The target was a DUF4625 domain-containing protein from a Bacteroidales bacterium.

Target sequence: MRKILVITLLLHAVFCFSCKKTEFSPEGPTDVRIRNISGTELVNVSVKIKEEEISFGNIGINETTGYQRFETAFPKAYISAEVNDESLNTGPVDFTYMNYLGQNKITYDVSVENKMIVIKNVTFDSPL

Starting minibinder: NSSDFSSDHESELSILYRILDILRRMEQRLVQLQLKQSDDDDDYQQYENDDYREILQKLWRYINKMQQYLQRIIQEMEQ

Modelled complex:
Amino acid sequence: MRKILVITLLLHAVFCFSCKKTEFSPEGPTDVRIRNISGTELVNVSVKIKEEEISFGNIGINETTGYQRFETAFPKAYISAEVNDESLNTGPVDFTYMNYLGQNKITYDVSVENKMIVIKNVTFDSPL
Amino acid sequence: NSSDFSSDHESELSILYRILDILRRMEQRLVQLQLKQSDDDDDYQQYENDDYREILQKLWRYINKMQQYLQRIIQEMEQ
């Protein structure tokens, strides 16, 4: 009986979302930090998501930064850094089909591959 | 038994938290799919991939809305 009630409630909730304007702000803000898994120091790290660019400074080997708050974030971001005095970046980012990470704390695992900055993984850090 | 009432309430909360955990795991999986998809973009031959990406995006938004709604229900039950 209670399991049926819970399932029925979830079905009604889904239907209500279809009929009602959302009360939540799905876009963000998102707290973002970087974990450097590249095996080298990343110097002058900067993260740009749409129009917002925030500096993360220098990130040592296997270091995880503190959180910086972005108005919105996605699975990808434009990241630039200096590696052995060479400027590297992720390349341009297209957000067209990406969804918001939402009001969460997240970690980008950042590495260097073929002279490019790459995001290898994104983790949701906060409990639900 | 009064402990049964308390256990039933905590059991319902436990079920809702388990559903939230499942939704979060699905969300993390979708994030990984989006990380990998844009590395091999061949637009001129793969217009069907745009439909697939749109379906995944809708699914993701749906999962996020369910997460937010369930979190609100849980907060009300805990207060």

All structures and effects on binding described here were computed, not measured.

## Variant 1

In R61Y+Y69L+R72H, all three mutations lay in binder helix 3. Arg61 had grazed target Asn99, Tyr69 had no steady partner, and Arg72 had rested on target Phe24. The variant ranked about the same as the start, which remained the working design. Tyr61 reached target Pro26 and Leu69 met target Ala13 and Phe17, while His72 lost contact, so gains and losses may have cancelled.

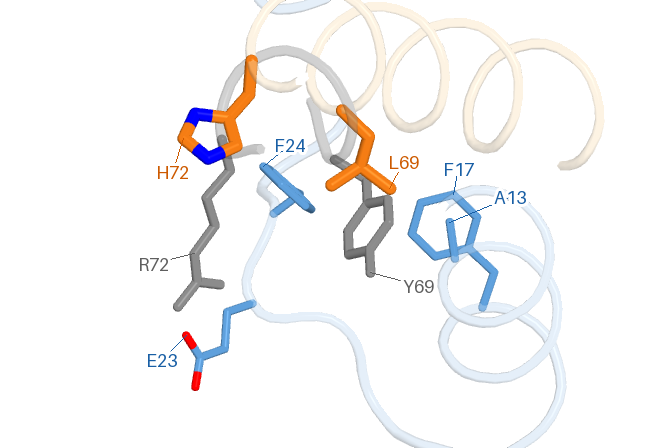
Y69L and R72H near target Ala13, Phe17 and Phe24, with old side chains gray, new ones orange and target residues blue. The close-ups each come from a single predicted structure, whose polar contacts are dashed; the description keeps to bonds found in a majority of the models.

## Variant 2

R72Q alone replaced the arginine lying against target Phe24. The ranking was essentially unchanged. Gln72 found no lasting partner, the binder shifted, and its Gln34 met target Asn99. The arginine's contact therefore seemed dispensable.

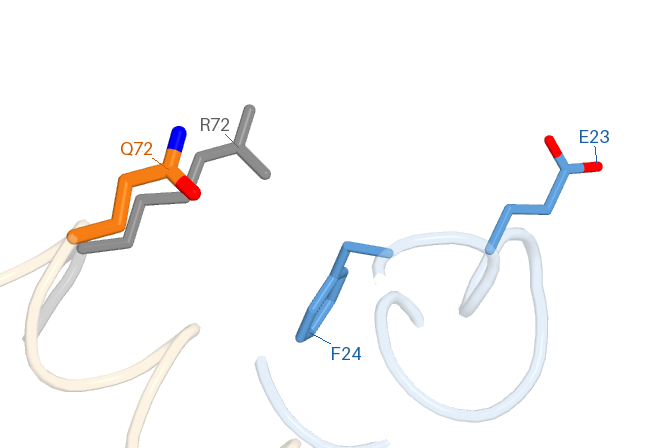
R72Q beside target Glu23 and Phe24.

## Variant 3

Q57A+Q71Y+R72D altered helix 3, where Gln57 had touched target Tyr97, Gln71 had brushed target Leu128, and Arg72 had met target Phe24. It ranked worse. No reliable binding arrangement was predicted, and the loss could not be assigned to any one mutation.

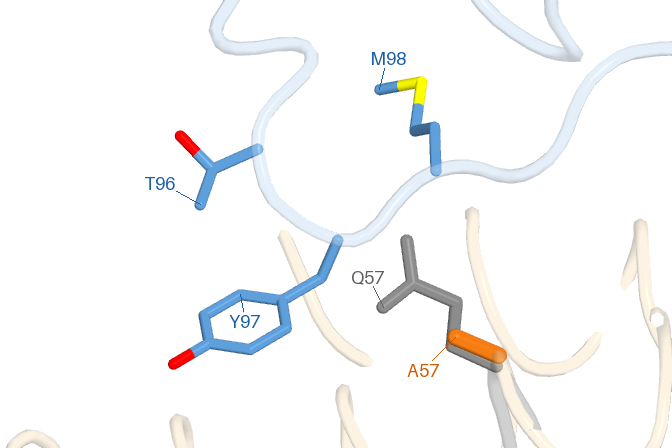
Q57A, overlaid on the working design's pose, near target Thr96, Tyr97 and Met98.

## Variant 4

E12A+V31A+Y69F changed two binder residues without steady contacts, along with Val31, which sat on helix 1 among target Pro75, Val122 and Phe124. The variant ranked worse and could not be placed with confidence. Alanine probably left that hydrophobic patch underfilled, although V31A was not tested alone.

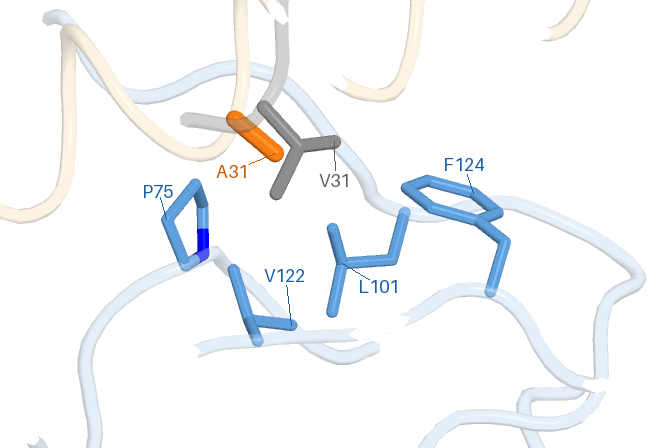
V31A among target Pro75, Leu101, Val122 and Phe124.

## Variant 5

Q28F replaced a helix 1 glutamine that lay against Phe124, on a target strand. This single mutation ranked far worse. With no dependable model of the complex, the cause was uncertain, but a rigid ring may have fitted poorly where a flexible, polar side chain had been.

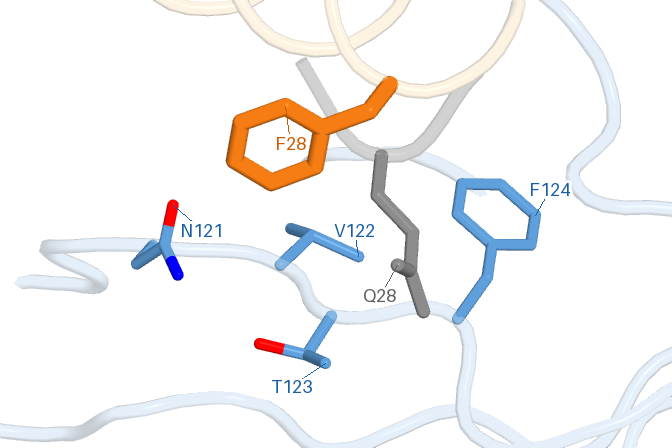
Q28F beside target Asn121, Val122, Thr123 and Phe124.

## Variant 6

Q28L put a smaller hydrophobic residue at the same position facing target Phe124. It ranked worse, again without a reliable pose. Since both nonpolar replacements lost ground, the glutamine's amide, which can hydrogen-bond to a strand's backbone, probably mattered.

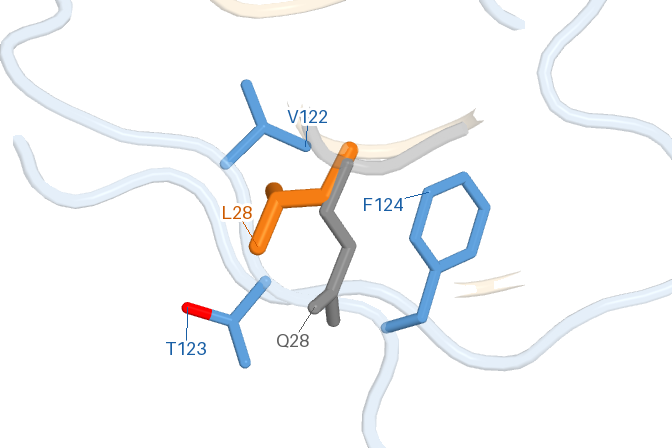
Q28L, overlaid on the working design's pose, beside target Val122, Thr123 and Phe124.

## Variant 7

L16S+L20Y+Q32T fell within helix 1. Leu16 had no steady contact, Leu20 had grazed target Leu128, and Gln32 had hydrogen-bonded to target Asn121. The combination ranked worse, and its placement was uncertain. Threonine may have been too short to keep the hydrogen bond, though the other mutations could have contributed.

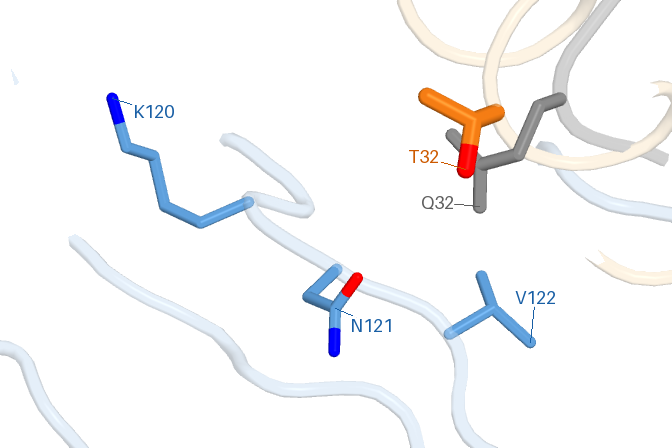
Q32T near target Lys120, Asn121 and Val122.

## Variant 8

Before L35F+R53N+Q71H, binder Leu35 had nestled among target Pro75, Lys76, Ile119 and Asn121. On helix 3, Arg53 had lain on target Tyr97 and Gln71 had skimmed target Leu128. The variant ranked worse and gave no trustworthy complex. Crowding by phenylalanine was plausible, but its effect was not isolated.

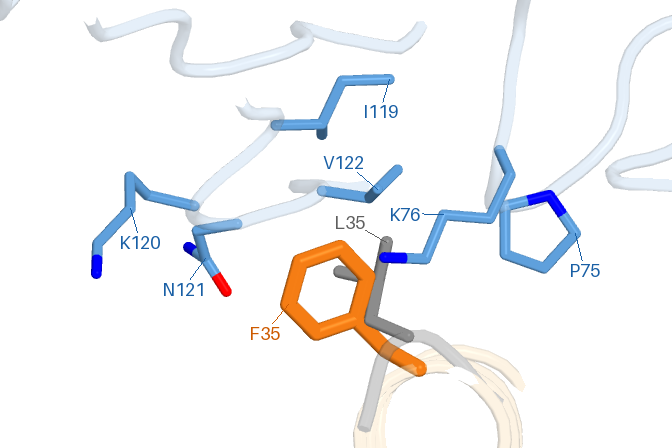
L35F among target Pro75, Lys76, Ile119 and Asn121.

## Variant 9

L16F+Q32S+S38N changed helix 1 at the unengaged Leu16, at Gln32, bonded to target Asn121, and at Ser38, which touched target Lys76. It ranked worse, with no settled pose. Like variant 7, it suggested a need for glutamine's reach at position 32, although both variants also altered Leu16.

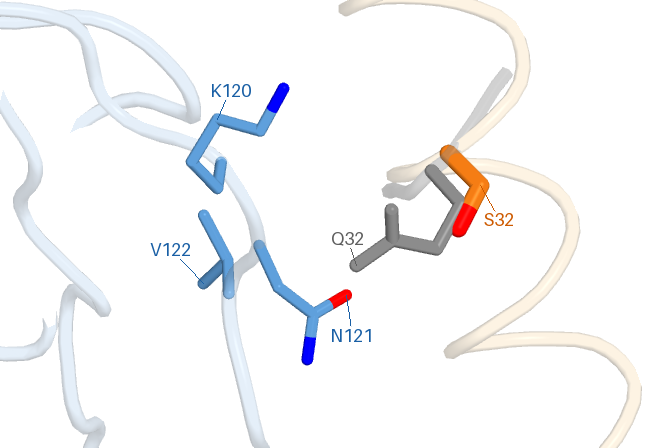
Q32S near target Lys120, Asn121 and Val122.

## Variant 10

In E12D+R53Q+W60L, binder Glu12 had no steady partner, Arg53 had contacted target Tyr97, and Trp60 had covered target Pro75 and Asn99. The result ranked far worse. Disturbing both helix 3 contacts together may have been costly, but no reliable structure emerged to show how.

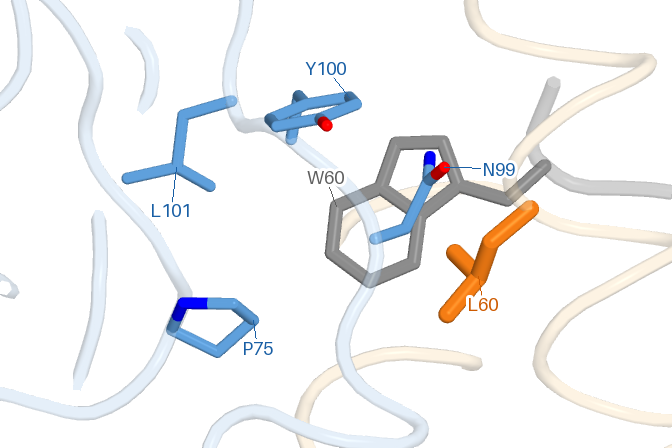
W60L near target Pro75, Asn99 and Leu101.

## Variant 11

E27R+R61K+R72T reversed the charge of helix 1 residue Glu27, which lay on target Phe124, and replaced the helix 3 arginines near target Asn99 and Phe24. The variant ranked worse and lacked a confident placement. Arg72 had already proved replaceable, so suspicion fell on the other mutations, particularly a long, positive side chain beside the hydrophobic patch.

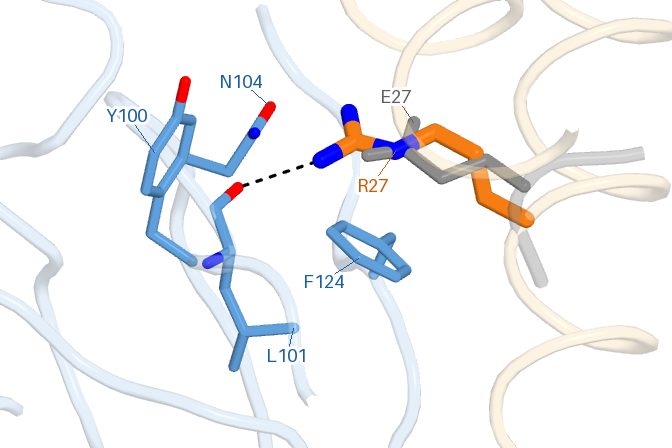
E27R near target Leu101, Asn104 and Phe124.

## Variant 12

D8Y+R53Y+Y69L replaced binder Asp8 and Tyr69, neither steadily engaged, and Arg53, which leaned on target Tyr97. It ranked about level with the working design, still the starting sequence. Tyr53 kept the contact with Tyr97, while Tyr8 and Leu69 made no lasting ones. An aromatic ring could apparently stand in for arginine as a packing surface.

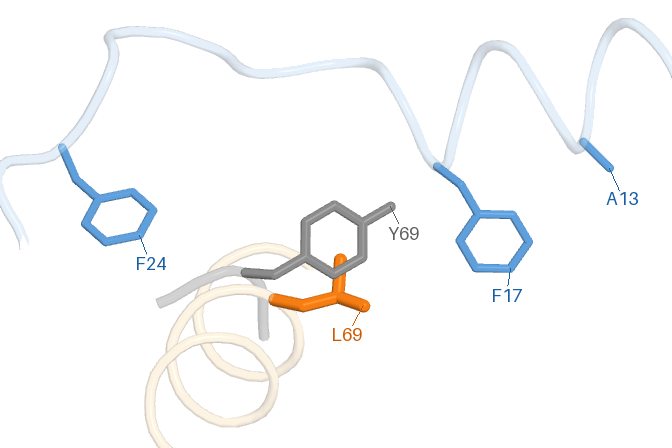
Y69L near target Ala13, Phe17 and Phe24.

## Variant 13

Q71H alone changed the helix 3 glutamine that had only brushed target Leu128. It ranked far better and became the working design. His71 had no steady target contact; elsewhere, binder Glu54 met target Tyr97 and binder Asp39 lost its salt bridge to target Lys76. These contacts did not explain the gain. The result did suggest that variant 8 had suffered from L35F, R53N or both.

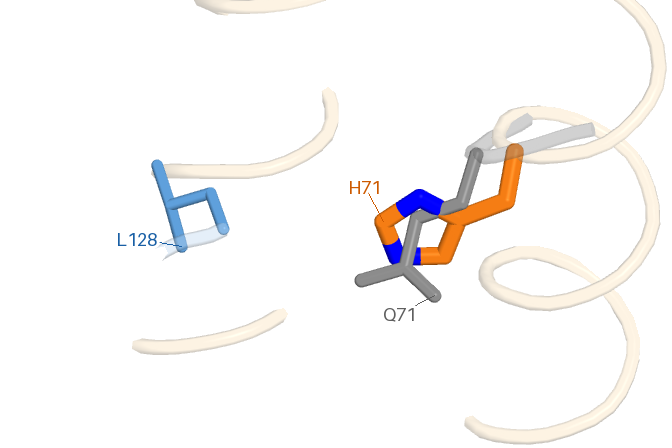
Q71H near target Leu128.

## Variant 14

L35I swapped in an isomer of the leucine seated among target Pro75, Lys76, Ile119 and Asn121. Against the new working design it ranked far worse, yielding no dependable pose. Isoleucine branches closer to the backbone and favors helices less. Together with variant 8, this implied that leucine's shape mattered beyond its hydrophobicity.

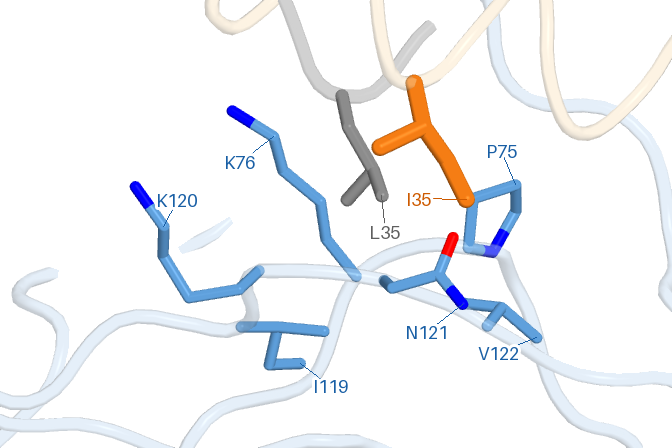
L35I among target Pro75, Lys76, Ile119 and Asn121.

## Variant 15

R24L+Q57A+W60I involved helices 1 and 3. Arg24 had hydrogen-bonded to target Asn104 and touched Phe124. Gln57 had bonded to the target backbone at Tyr97 and Met98, and Trp60 had covered target Pro75, Asn99 and Leu101. The variant ranked better, and all three mutations were carried forward.

Leu24 retained the contact with Phe124, Ile60 lay against Asn99, and Ala57 bonded to Asn99 through its backbone. The binder shifted, bringing its Gln28 to target Thr123 and its Val31 to target Leu101, while its Gln32 traded target Asn121 for the backbone of Lys120. Smaller side chains may have let the helices settle more favorably, though no single mutation could be credited.

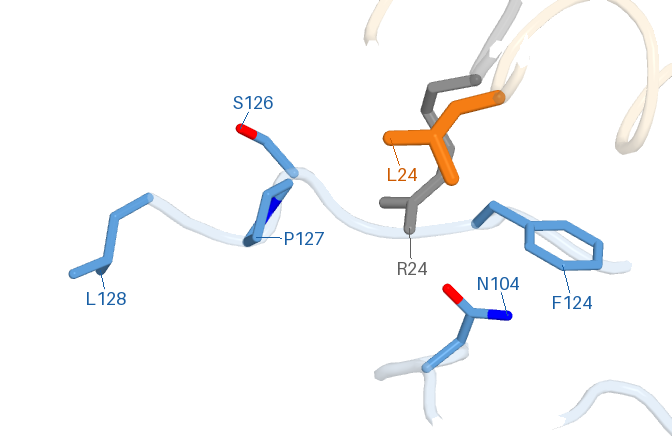
R24L near target Asn104, Phe124 and Leu128.

## Variant 16

Before E27L+R61N+Q68H, binder Glu27 had rested on target Phe124, Arg61 had grazed target Asn99, and Gln68 had touched target Gln103 and bonded to its backbone. This combination ranked better and became the working design.

Leu27 stayed on Phe124, Asn61 hydrogen-bonded to Asn99, and His68 met target Phe24. Binder Asn64 also gained a hydrogen bond to target Asn104, and His71 reached target Pro127. Leucine plausibly suited an aromatic neighbor better than a charged residue did, but the helix 3 changes may have mattered as much.

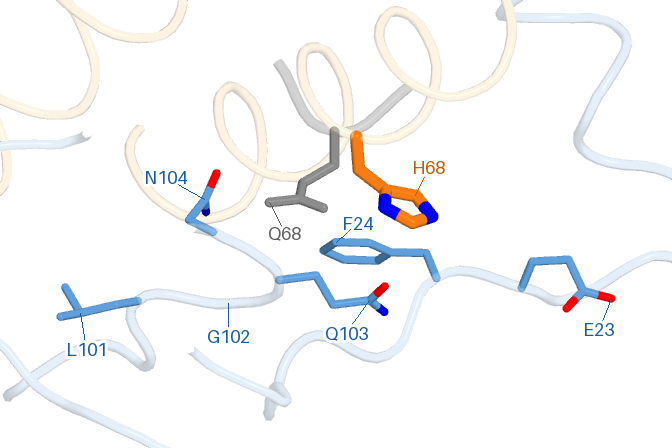
Q68H near target Phe24, Gln103 and Asn104.

## Variant 17

I15E+V31Y+Q34L altered helix 1. Ile15 had touched target Lys3 and Ile7, and Val31 had sat among target Pro75, Leu101, Val122 and Phe124. Gln34 had lain against target Met98 and hydrogen-bonded to Tyr97 and Asn99. The variant ranked far worse and could not be reliably positioned. Each mutation offered a possible cause: charge in a nonpolar contact, an oversized ring, or the loss of a hydrogen-bonding amide.

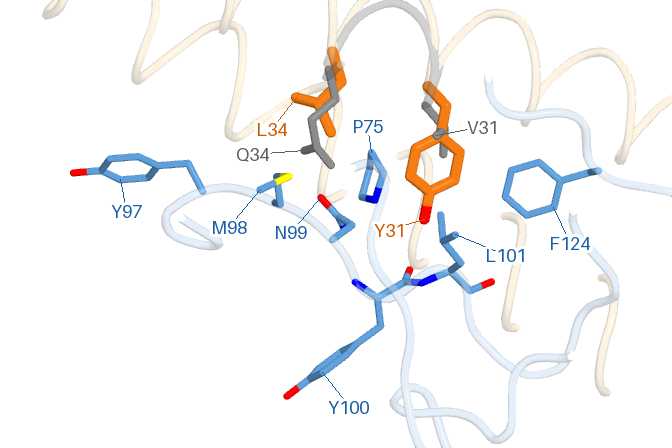
V31Y and Q34L, overlaid on the working design's pose, near target Pro75, Tyr97, Asn99 and Phe124.

## Variant 18

N64M replaced a helix 3 asparagine that hydrogen-bonded to target Asn104 and the backbone of Leu101. The ranking hardly moved, and the mutation was not kept. Met64 lay against target Phe24, Leu101 and Phe124, while binder Gln28 and Tyr69 lost their contacts with Phe124 and Phe24, respectively. New hydrophobic packing seemed roughly to repay what was lost.

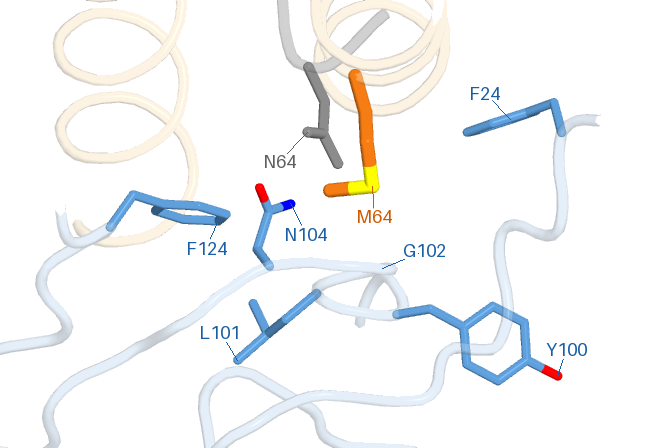
N64M among target Phe24, Leu101, Asn104 and Phe124.

## What the predictions favored

The best design was variant 16, which carried R24L+E27L+Q57A+W60I+R61N+Q68H+Q71H and ranked far better than the start.

Final sequence: NSSDFSSDHESELSILYRILDILLRMLQRLVQLQLKQSDDDDDYQQYENDDYREILAKLINYINKMQHYLHRIIQEMEQ

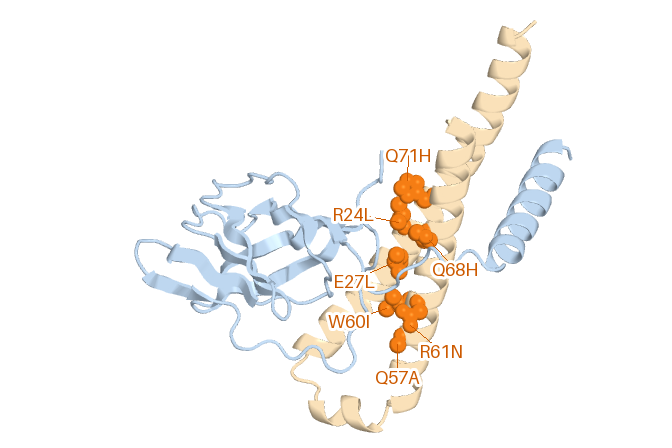
The final complex, with the target pale blue, the binder pale orange and the mutated side chains as orange spheres.

In the confidently predicted final complex, binder helix 1 laid Leu27, Val31 and Leu35 across the target surface around Pro75, Leu101, Val122 and Phe124. The predictions favored moderately sized aliphatic residues here, most clearly leucine at 35. Alongside them they favored glutamines: Gln28 and Gln32 hydrogen-bonded to the target strand from Lys120 to Phe124, and Gln34 to the target loop at Tyr97 and Asn99. Binder Ile15, Leu16 and Ile19 met the target's N-terminal helix, and Asp39 again paired with target Lys76.

On helix 3, the favored combinations placed compact Ala57, Ile60 and Asn61 around target Asn99, and His68 against target Phe24. Histidine at 71 gave the only gain traced to a single mutation. Binder positions 53, 64, 69 and 72 each tolerated some change.

The predictions argued most directly against nonpolar replacements for binder Gln28 and against isoleucine at 35. Less certainly, because these mutations came in groups, they disfavored shortening Gln32, making position 34 nonpolar, placing arginine at 27 or glutamate at 15, and shrinking or enlarging Val31.